The target is a helix-turn-helix transcriptional regulator from Burkholderiales, or possibly one domain of it. Its binding site combines a helix near the C-terminus with a nearby loop.

Target sequence: MRNEVLSDAELGLEGFIRQRKLLGDRIFPASAATLWRHVKEGKFPAPVKLSIGITAWRVADVVAWQRARLESAGAK

Starting nanobody: EVQLVESGGGLVQPGGSLTLSCAASGFTFSDSIMAWYRQAPGKKRELVAGILNTGITLYMDSVKGRFTISRDNAKNSVYLQMNSLRAEDTAVYYCAALEPSGGLYVVYWGQGTLVTVSS

Predicted complex (target, then binder):
Amino acid sequence: MRNEVLSDAELGLEGFIRQRKLLGDRIFPASAATLWRHVKEGKFPAPVKLSIGITAWRVADVVAWQRARLESAGAK
Amino acid sequence: EVQLVESGGGLVQPGGSLTLSCAASGFTFSDSIMAWYRQAPGKKRELVAGILNTGITLYMDSVKGRFTISRDNAKNSVYLQMNSLRAEDTAVYYCAALEPSGGLYVVYWGQGTLVTVSS
Repeated sequence: MRNEVLSDAELGLEGFIRQRKLLGDRIFPASAATLWRHVKEGKFPAPVKLSIGITAWRVADVVAWQRARLESAGAK
Repeated sequence: EVQLVESGGGLVQPGGSLTLSCAASGFTFSDSIMAWYRQAPGKKRELVAGILNTGITLYMDSVKGRFTISRDNAKNSVYLQMNSLRAEDTAVYYCAALEPSGGLYVVYWGQGTLVTVSS
């Protein structure tokens, strides 16, 4: 049996998340103030600028952050 | 009061299948990341599979293609279908919930269900 590495598209990791969705869907489960403090402190991935005035987070980066929380929970 | 109640563990022969279930209460299930961990004697507890509140699933490499995690938000339940079981899958399996709180997750644990894979 062969297992192949799946692309970001096949894993649902393509795309970007704007702040409104990140907070509104509780993907980052806190306030906007906390989000930006964690970004500044390096505790949450930094966003990218898609164009002037448009800032978003890569889905892949956010999922990697969530996976790290799961792995850390098990190690405690 | 948060409760996570696992069921479905047991003794099974190599190559067999089991379905683990976890019924959850006392927190906002649909906002939470749900996961299964396992711990074999003398080993560290390890993440087996996780399912994010977005529905994205994550697996450790050794179980990919054999195990499937799923959730039913209407029933506040998470499941682990385990197929093609091997002796190295023998462990106590724990349901866990990571409930969002203040920019972090609070982790809740079930009491565990034993899976023994032996001929």

Numbering runs sequentially along each chain, without an antibody scheme. The target's helical patch spans V63 to G74, mixing nonpolar W65, L70 and A73 with polar Q66, R67 and R69. Its loop follows D25 and runs from R26 to A30. All structures and binding effects here are computed, and none is measured. Each variant makes replacements in the best nanobody so far, called the reference.

In CDR2, L52 rests against target V63 and Q66, while N53 grazes target D25, R26, I27 and Q66. Do L52F and N53G tighten or loosen the modelled complex? They loosen it greatly, and no reliable pose emerges. The larger ring may crowd the helix, or glycine may make CDR2 too flexible.

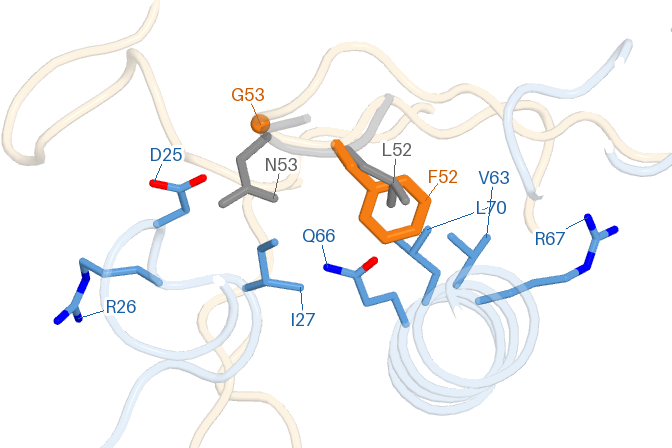
L52F and N53G are overlaid on the earlier pose, with old side chains gray, new ones orange and target residues, including R26, V63 and Q66, blue. In every panel, a dashed line is a polar contact in that particular model; the text follows the consensus of the predictions, so the two can differ.

Binder Y59 brushes target R67, and V107 in CDR3 sits against target A73. How does a variant with Y59F and V107T fare? It is predicted to bind better and becomes the reference. F59 has a backbone hydrogen bond to target R67, while T107 hardly reaches A73. The new bond may outweigh the lost packing, though neither replacement can be credited alone.

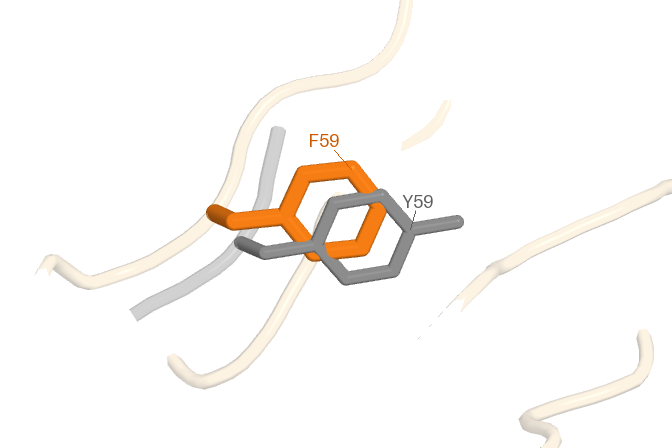
Y59F is shown with no target residue near enough to draw.

I33 in CDR1 leans on target L70, and T54 in CDR2 on target I27. Would you regret ordering I33K with T54N? Probably, since predicted binding is far worse. The model finds no convincing pose. Burying lysine's charge beside a leucine is a plausible cost, but T54N may contribute.

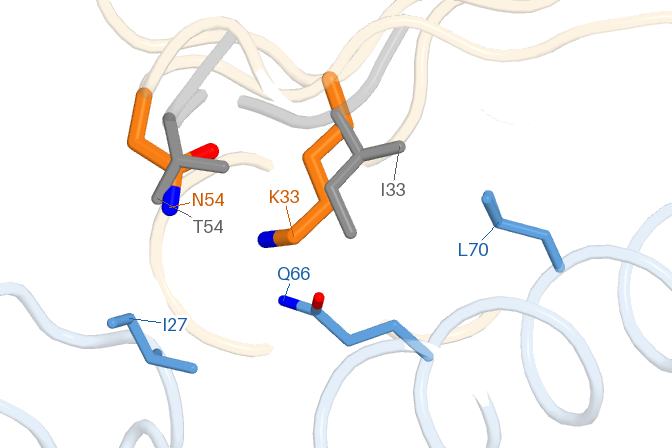
I33K and T54N appear with target I27, Q66 and L70.

In CDR3, G102 skims target P29, while Y105 lies against target P29, W65 and R69 and hydrogen-bonds to the I27 backbone. Is the modelled complex tighter or looser with G102K and Y105W? It is looser. K102 still only skims P29, and W105 keeps the packing partners but drops the hydrogen bond. That loss or the added charge could be responsible.

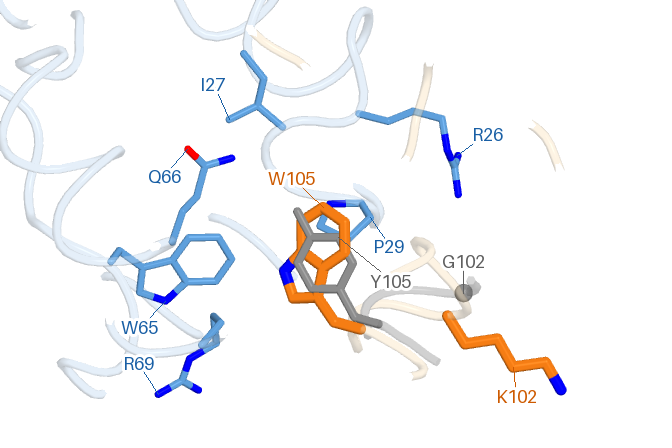
G102K and Y105W appear with target I27, P29, W65 and R69.

Binder G103 shares a backbone-to-backbone hydrogen bond with target P29, which Y105 also covers. How do G103N and Y105L compare with the reference? They fare far worse in the prediction, leaving no trustworthy pose. CDR3 may need glycine's flexibility, tyrosine's broad ring or both.

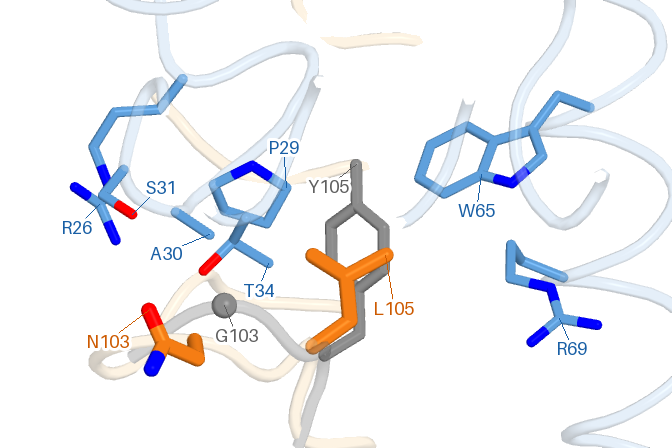
G103N and Y105L are shown near target P29, A30, W65 and R69.

Binder P100 also meets target P29 and has a backbone hydrogen bond to target R26. Is P100W with G103F an order you would regret? Probably, as computed binding gets worse. W100 spreads over target F28, P29, A30 and H38, and F103 makes a backbone hydrogen bond to H38 instead of P29. Binder Y105 loses its bond to target I27, and N53 switches its bond from the backbone of target D25 to that of R26. The bulky rings seem to disturb the surrounding fit.

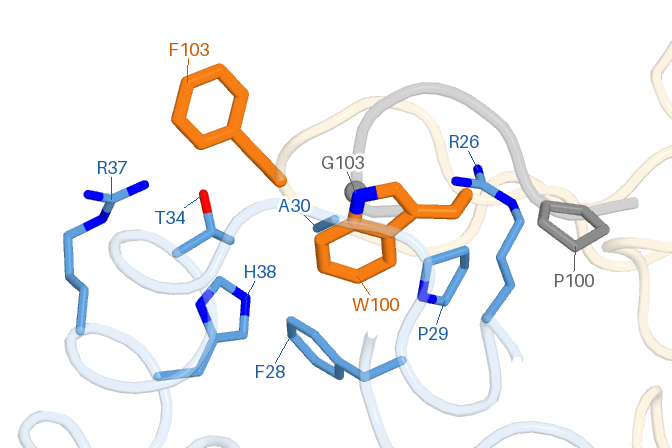
P100W and G103F appear with target R26, F28, P29, A30 and H38.

D31 in CDR1 forms a salt bridge with target R26 in the starting design, but only grazes it in the reference. Does D31I tighten or loosen the modelled complex? It tightens it and is carried forward. I31 also just grazes R26. Elsewhere, binder L104 gains packing against target F28, while L98 leaves target A73 and G103 loses its bond to target P29. These mixed changes don't clearly explain the gain.

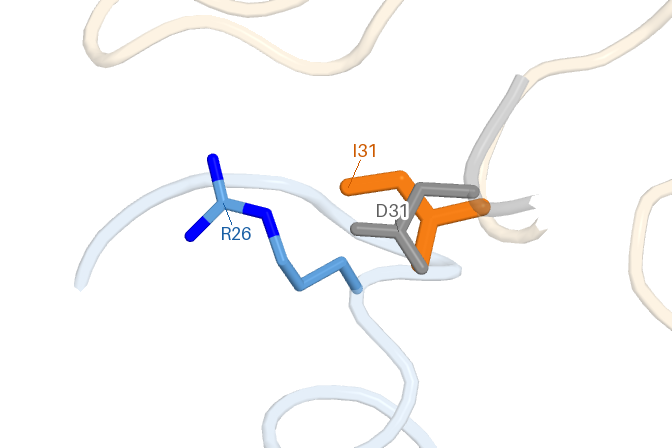
D31I is shown beside target R26.

Binder L52 still rests on target V63 and Q66. How does L52N fare on its own? Its predicted binding is worse. N52 keeps contact with Q66 and hydrogen-bonds to it, but lets go of V63. Binder L58 and L98 pick up target L70 and A73, respectively, while L104 loses target F28. Leucine's nonpolar shape probably suits this spot better than a polar group that must shed water to bind.

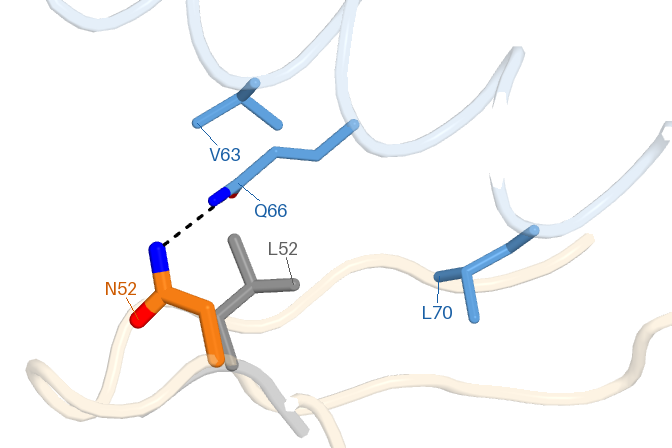
L52N appears with target V63, Q66 and L70.

Binder I33 contacts target L70, and I56 in CDR2 contacts target V63. Would ordering I33W with I56V be cause for regret? No, predicted binding improves, and this variant becomes the reference. W33 stretches across target W65, Q66, R69 and L70, while V56 has no lasting contact. Binder L47 gains target E71, and L98 trades target R69 for A73. Meanwhile, L52 loses target V63 and Y105 its bond to target I27. Tryptophan's broad coverage of the helix may outweigh these losses, although it is not tested alone.

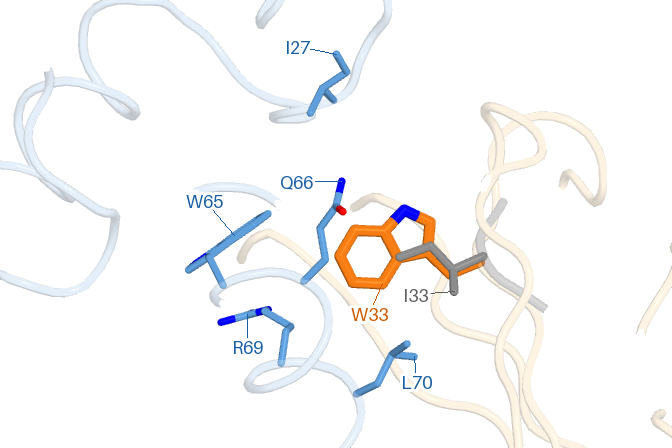
I33W is shown with target W65, Q66, R69 and L70.

Binder W33 now shares target W65 and R69 with L104 in CDR3, which also covers target F28 and P29. Do W33R and L104G strengthen or weaken the modelled complex? They weaken it sharply, with no dependable pose left. Arginine may be repelled by target R69, and glycine removes a side chain that links loop and helix.

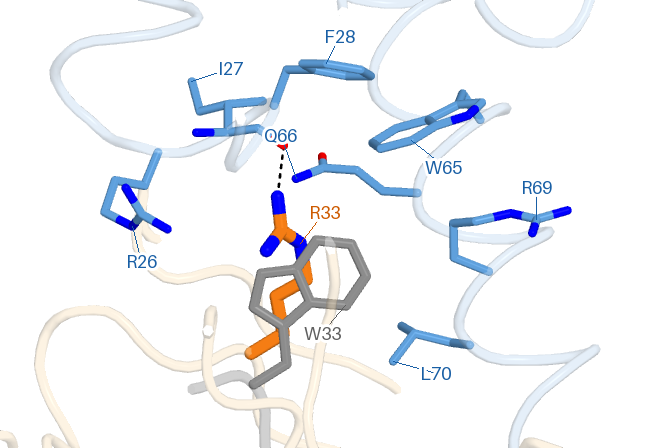
W33R appears with target W65, Q66, R69 and L70.

In this reference, binder L52 presses on target Q66, and Y105 on target P29. How does the pairing of L52Q and Y105V fare? It does far worse in the model, which cannot place the nanobody with confidence. A polar residue at 52 and a lost ring at 105 both echo earlier setbacks, so either could be the cause.

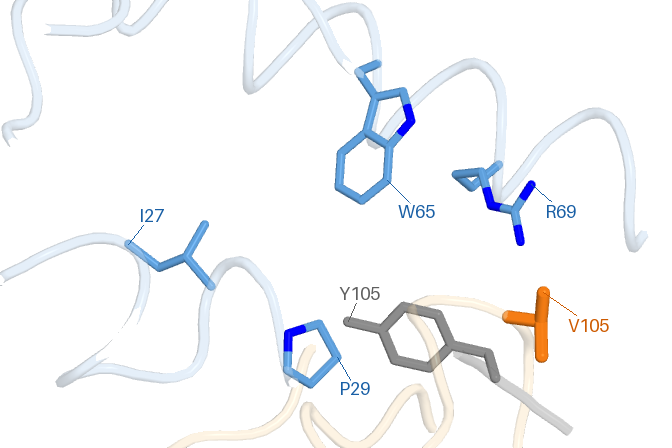
Y105V is shown near target I27, P29, W65 and R69.

L58 in CDR2 lies along target Q66 and R67, with Y105 still on target P29. Would you regret choosing L58Q with Y105L? Probably, because expected binding is far worse. Yet Q58 hydrogen-bonds to target Q66 and the R67 backbone, and N53 gains a bond to the backbone of target R26. L105 contacts target R69 instead of P29. The added bonds apparently cannot make up for losing the leucine, the tyrosine or both.

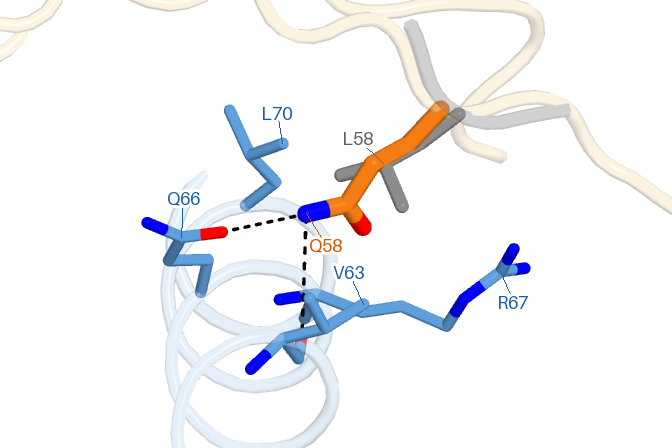
L58Q appears with target V63, Q66, R67 and L70.

Binder F59 engages target R67 through a backbone hydrogen bond. Does F59L tighten or loosen the computed complex? It loosens it greatly. The bond disappears, and L59 scarcely reaches R67. Tyrosine also lacks this bond in the starting design, so phenylalanine may be particularly good at positioning the local backbone.

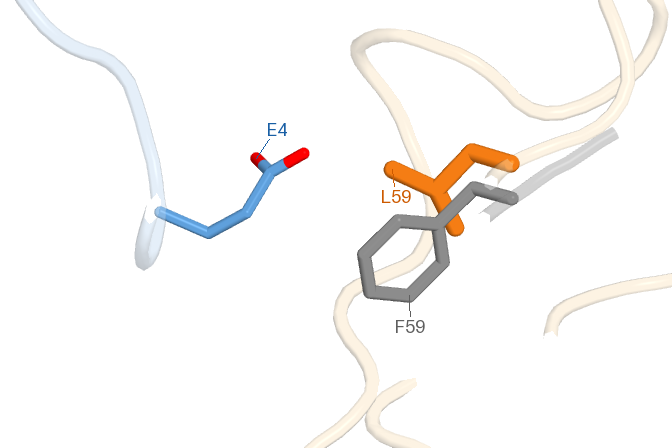
F59L is shown with target E4.

Binder N53 lightly touches target D25 and R26, while L58 nestles against target Q66 and R67. How do N53W and L58F fare together? Predicted binding is far worse, and no pose is credible. One or both rings may be too large for the space between CDR2 and the target.

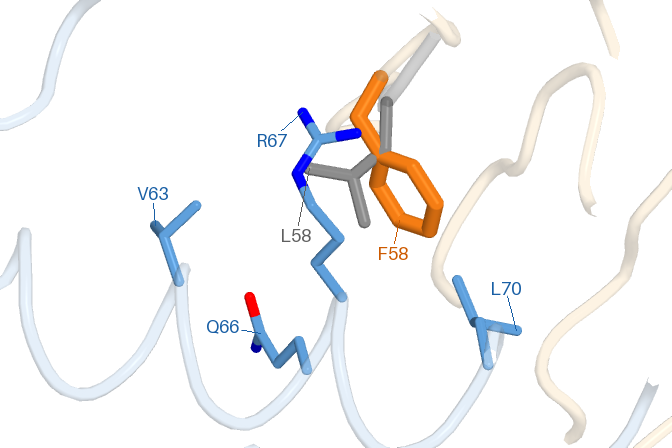
L58F is overlaid on the earlier pose beside target V63, Q66, R67 and L70.

Binder L104 sits among target F28, P29, W65 and R69. Is L104D something you would regret ordering? Not really, as predicted binding is about the same, and the reference keeps its leucine. D104 exchanges that packing for a salt bridge with target R69. Binder I31 and Y105 gain packing against target R26 and W65, respectively, and N53 bonds to the R26 backbone. Gains and losses appear to cancel.

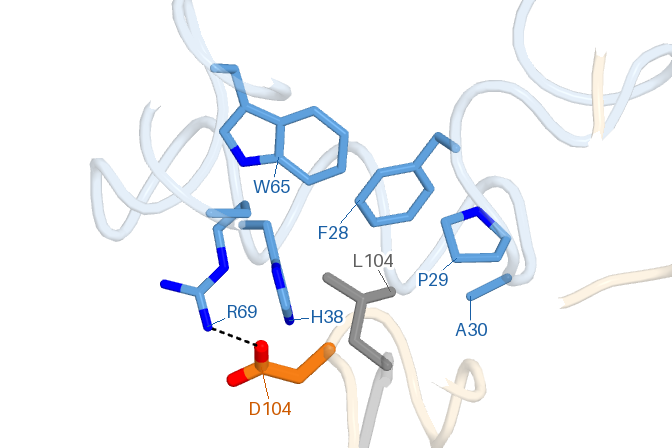
L104D appears with target F28, P29, W65 and R69.

Binder N53 makes only glancing contact with target D25 and R26. Does N53Q tighten or loosen the modelled complex? It loosens it greatly, even though Q53 hydrogen-bonds to the backbones of both residues. The contacts don't explain this. Since the glycine and tryptophan variants also do poorly, asparagine may help maintain the shape of CDR2.

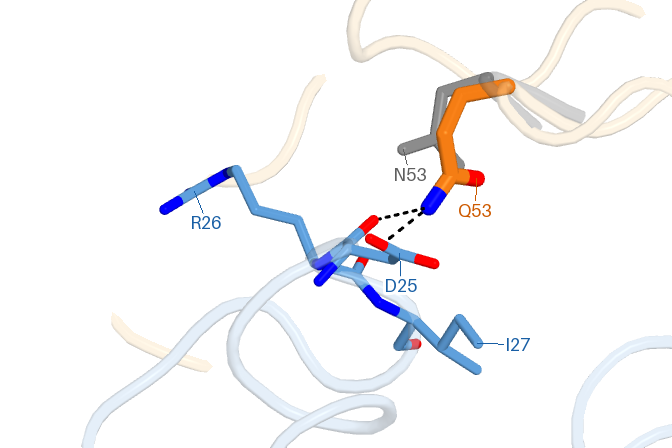
N53Q is shown beside target D25, R26 and I27.

The best design overall carries D31I, I33W, I56V, Y59F and V107T. It is predicted to bind far better than the start, with a confidently modelled interface.

Final nanobody: EVQLVESGGGLVQPGGSLTLSCAASGFTFSISWMAWYRQAPGKKRELVAGILNTGVTLFMDSVKGRFTISRDNAKNSVYLQMNSLRAEDTAVYYCAALEPSGGLYVTYWGQGTLVTVSS

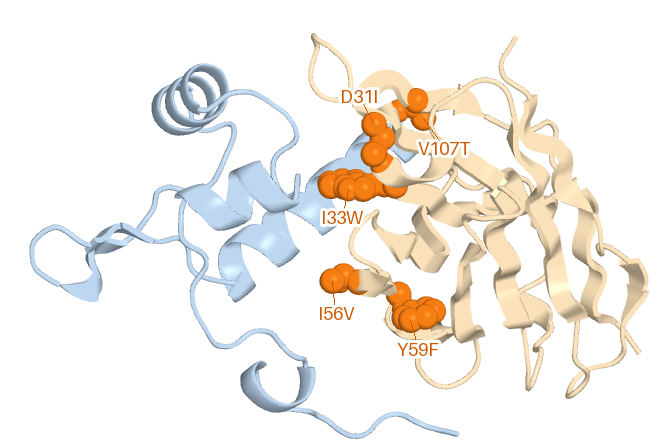
The final complex shows the target in pale blue and the binder in pale orange, with side chains that differ from the start as orange spheres.

The predictions favor broad, mostly nonpolar coverage of the target's helix. Binder W33 spans target W65, Q66, R69 and L70, with L52 and L58 alongside and F59 supplying a backbone bond to target R67. Binder Y37, L47, L98 and W109 cover the stretch from target L70 to G74, where Y37 and R45 add hydrogen bonds to the target backbone.

Near the target's loop, the predictions favor isoleucine over aspartate at binder position 31, along with keeping N53, P100, G103 and Y105, though the evidence for those last three comes from paired replacements. Position 104 accepts either a leucine for packing or an aspartate that pairs with target R69.

The replacements to avoid most clearly are L52N, N53Q and F59L, each of which lowers predicted binding alone. Paired variants also caution against positive charge at binder position 33 and extra bulk at 52, 53, 58, 100 or 103. On this surface, the predictions tend to favor preserving a close fit over adding hydrogen bonds.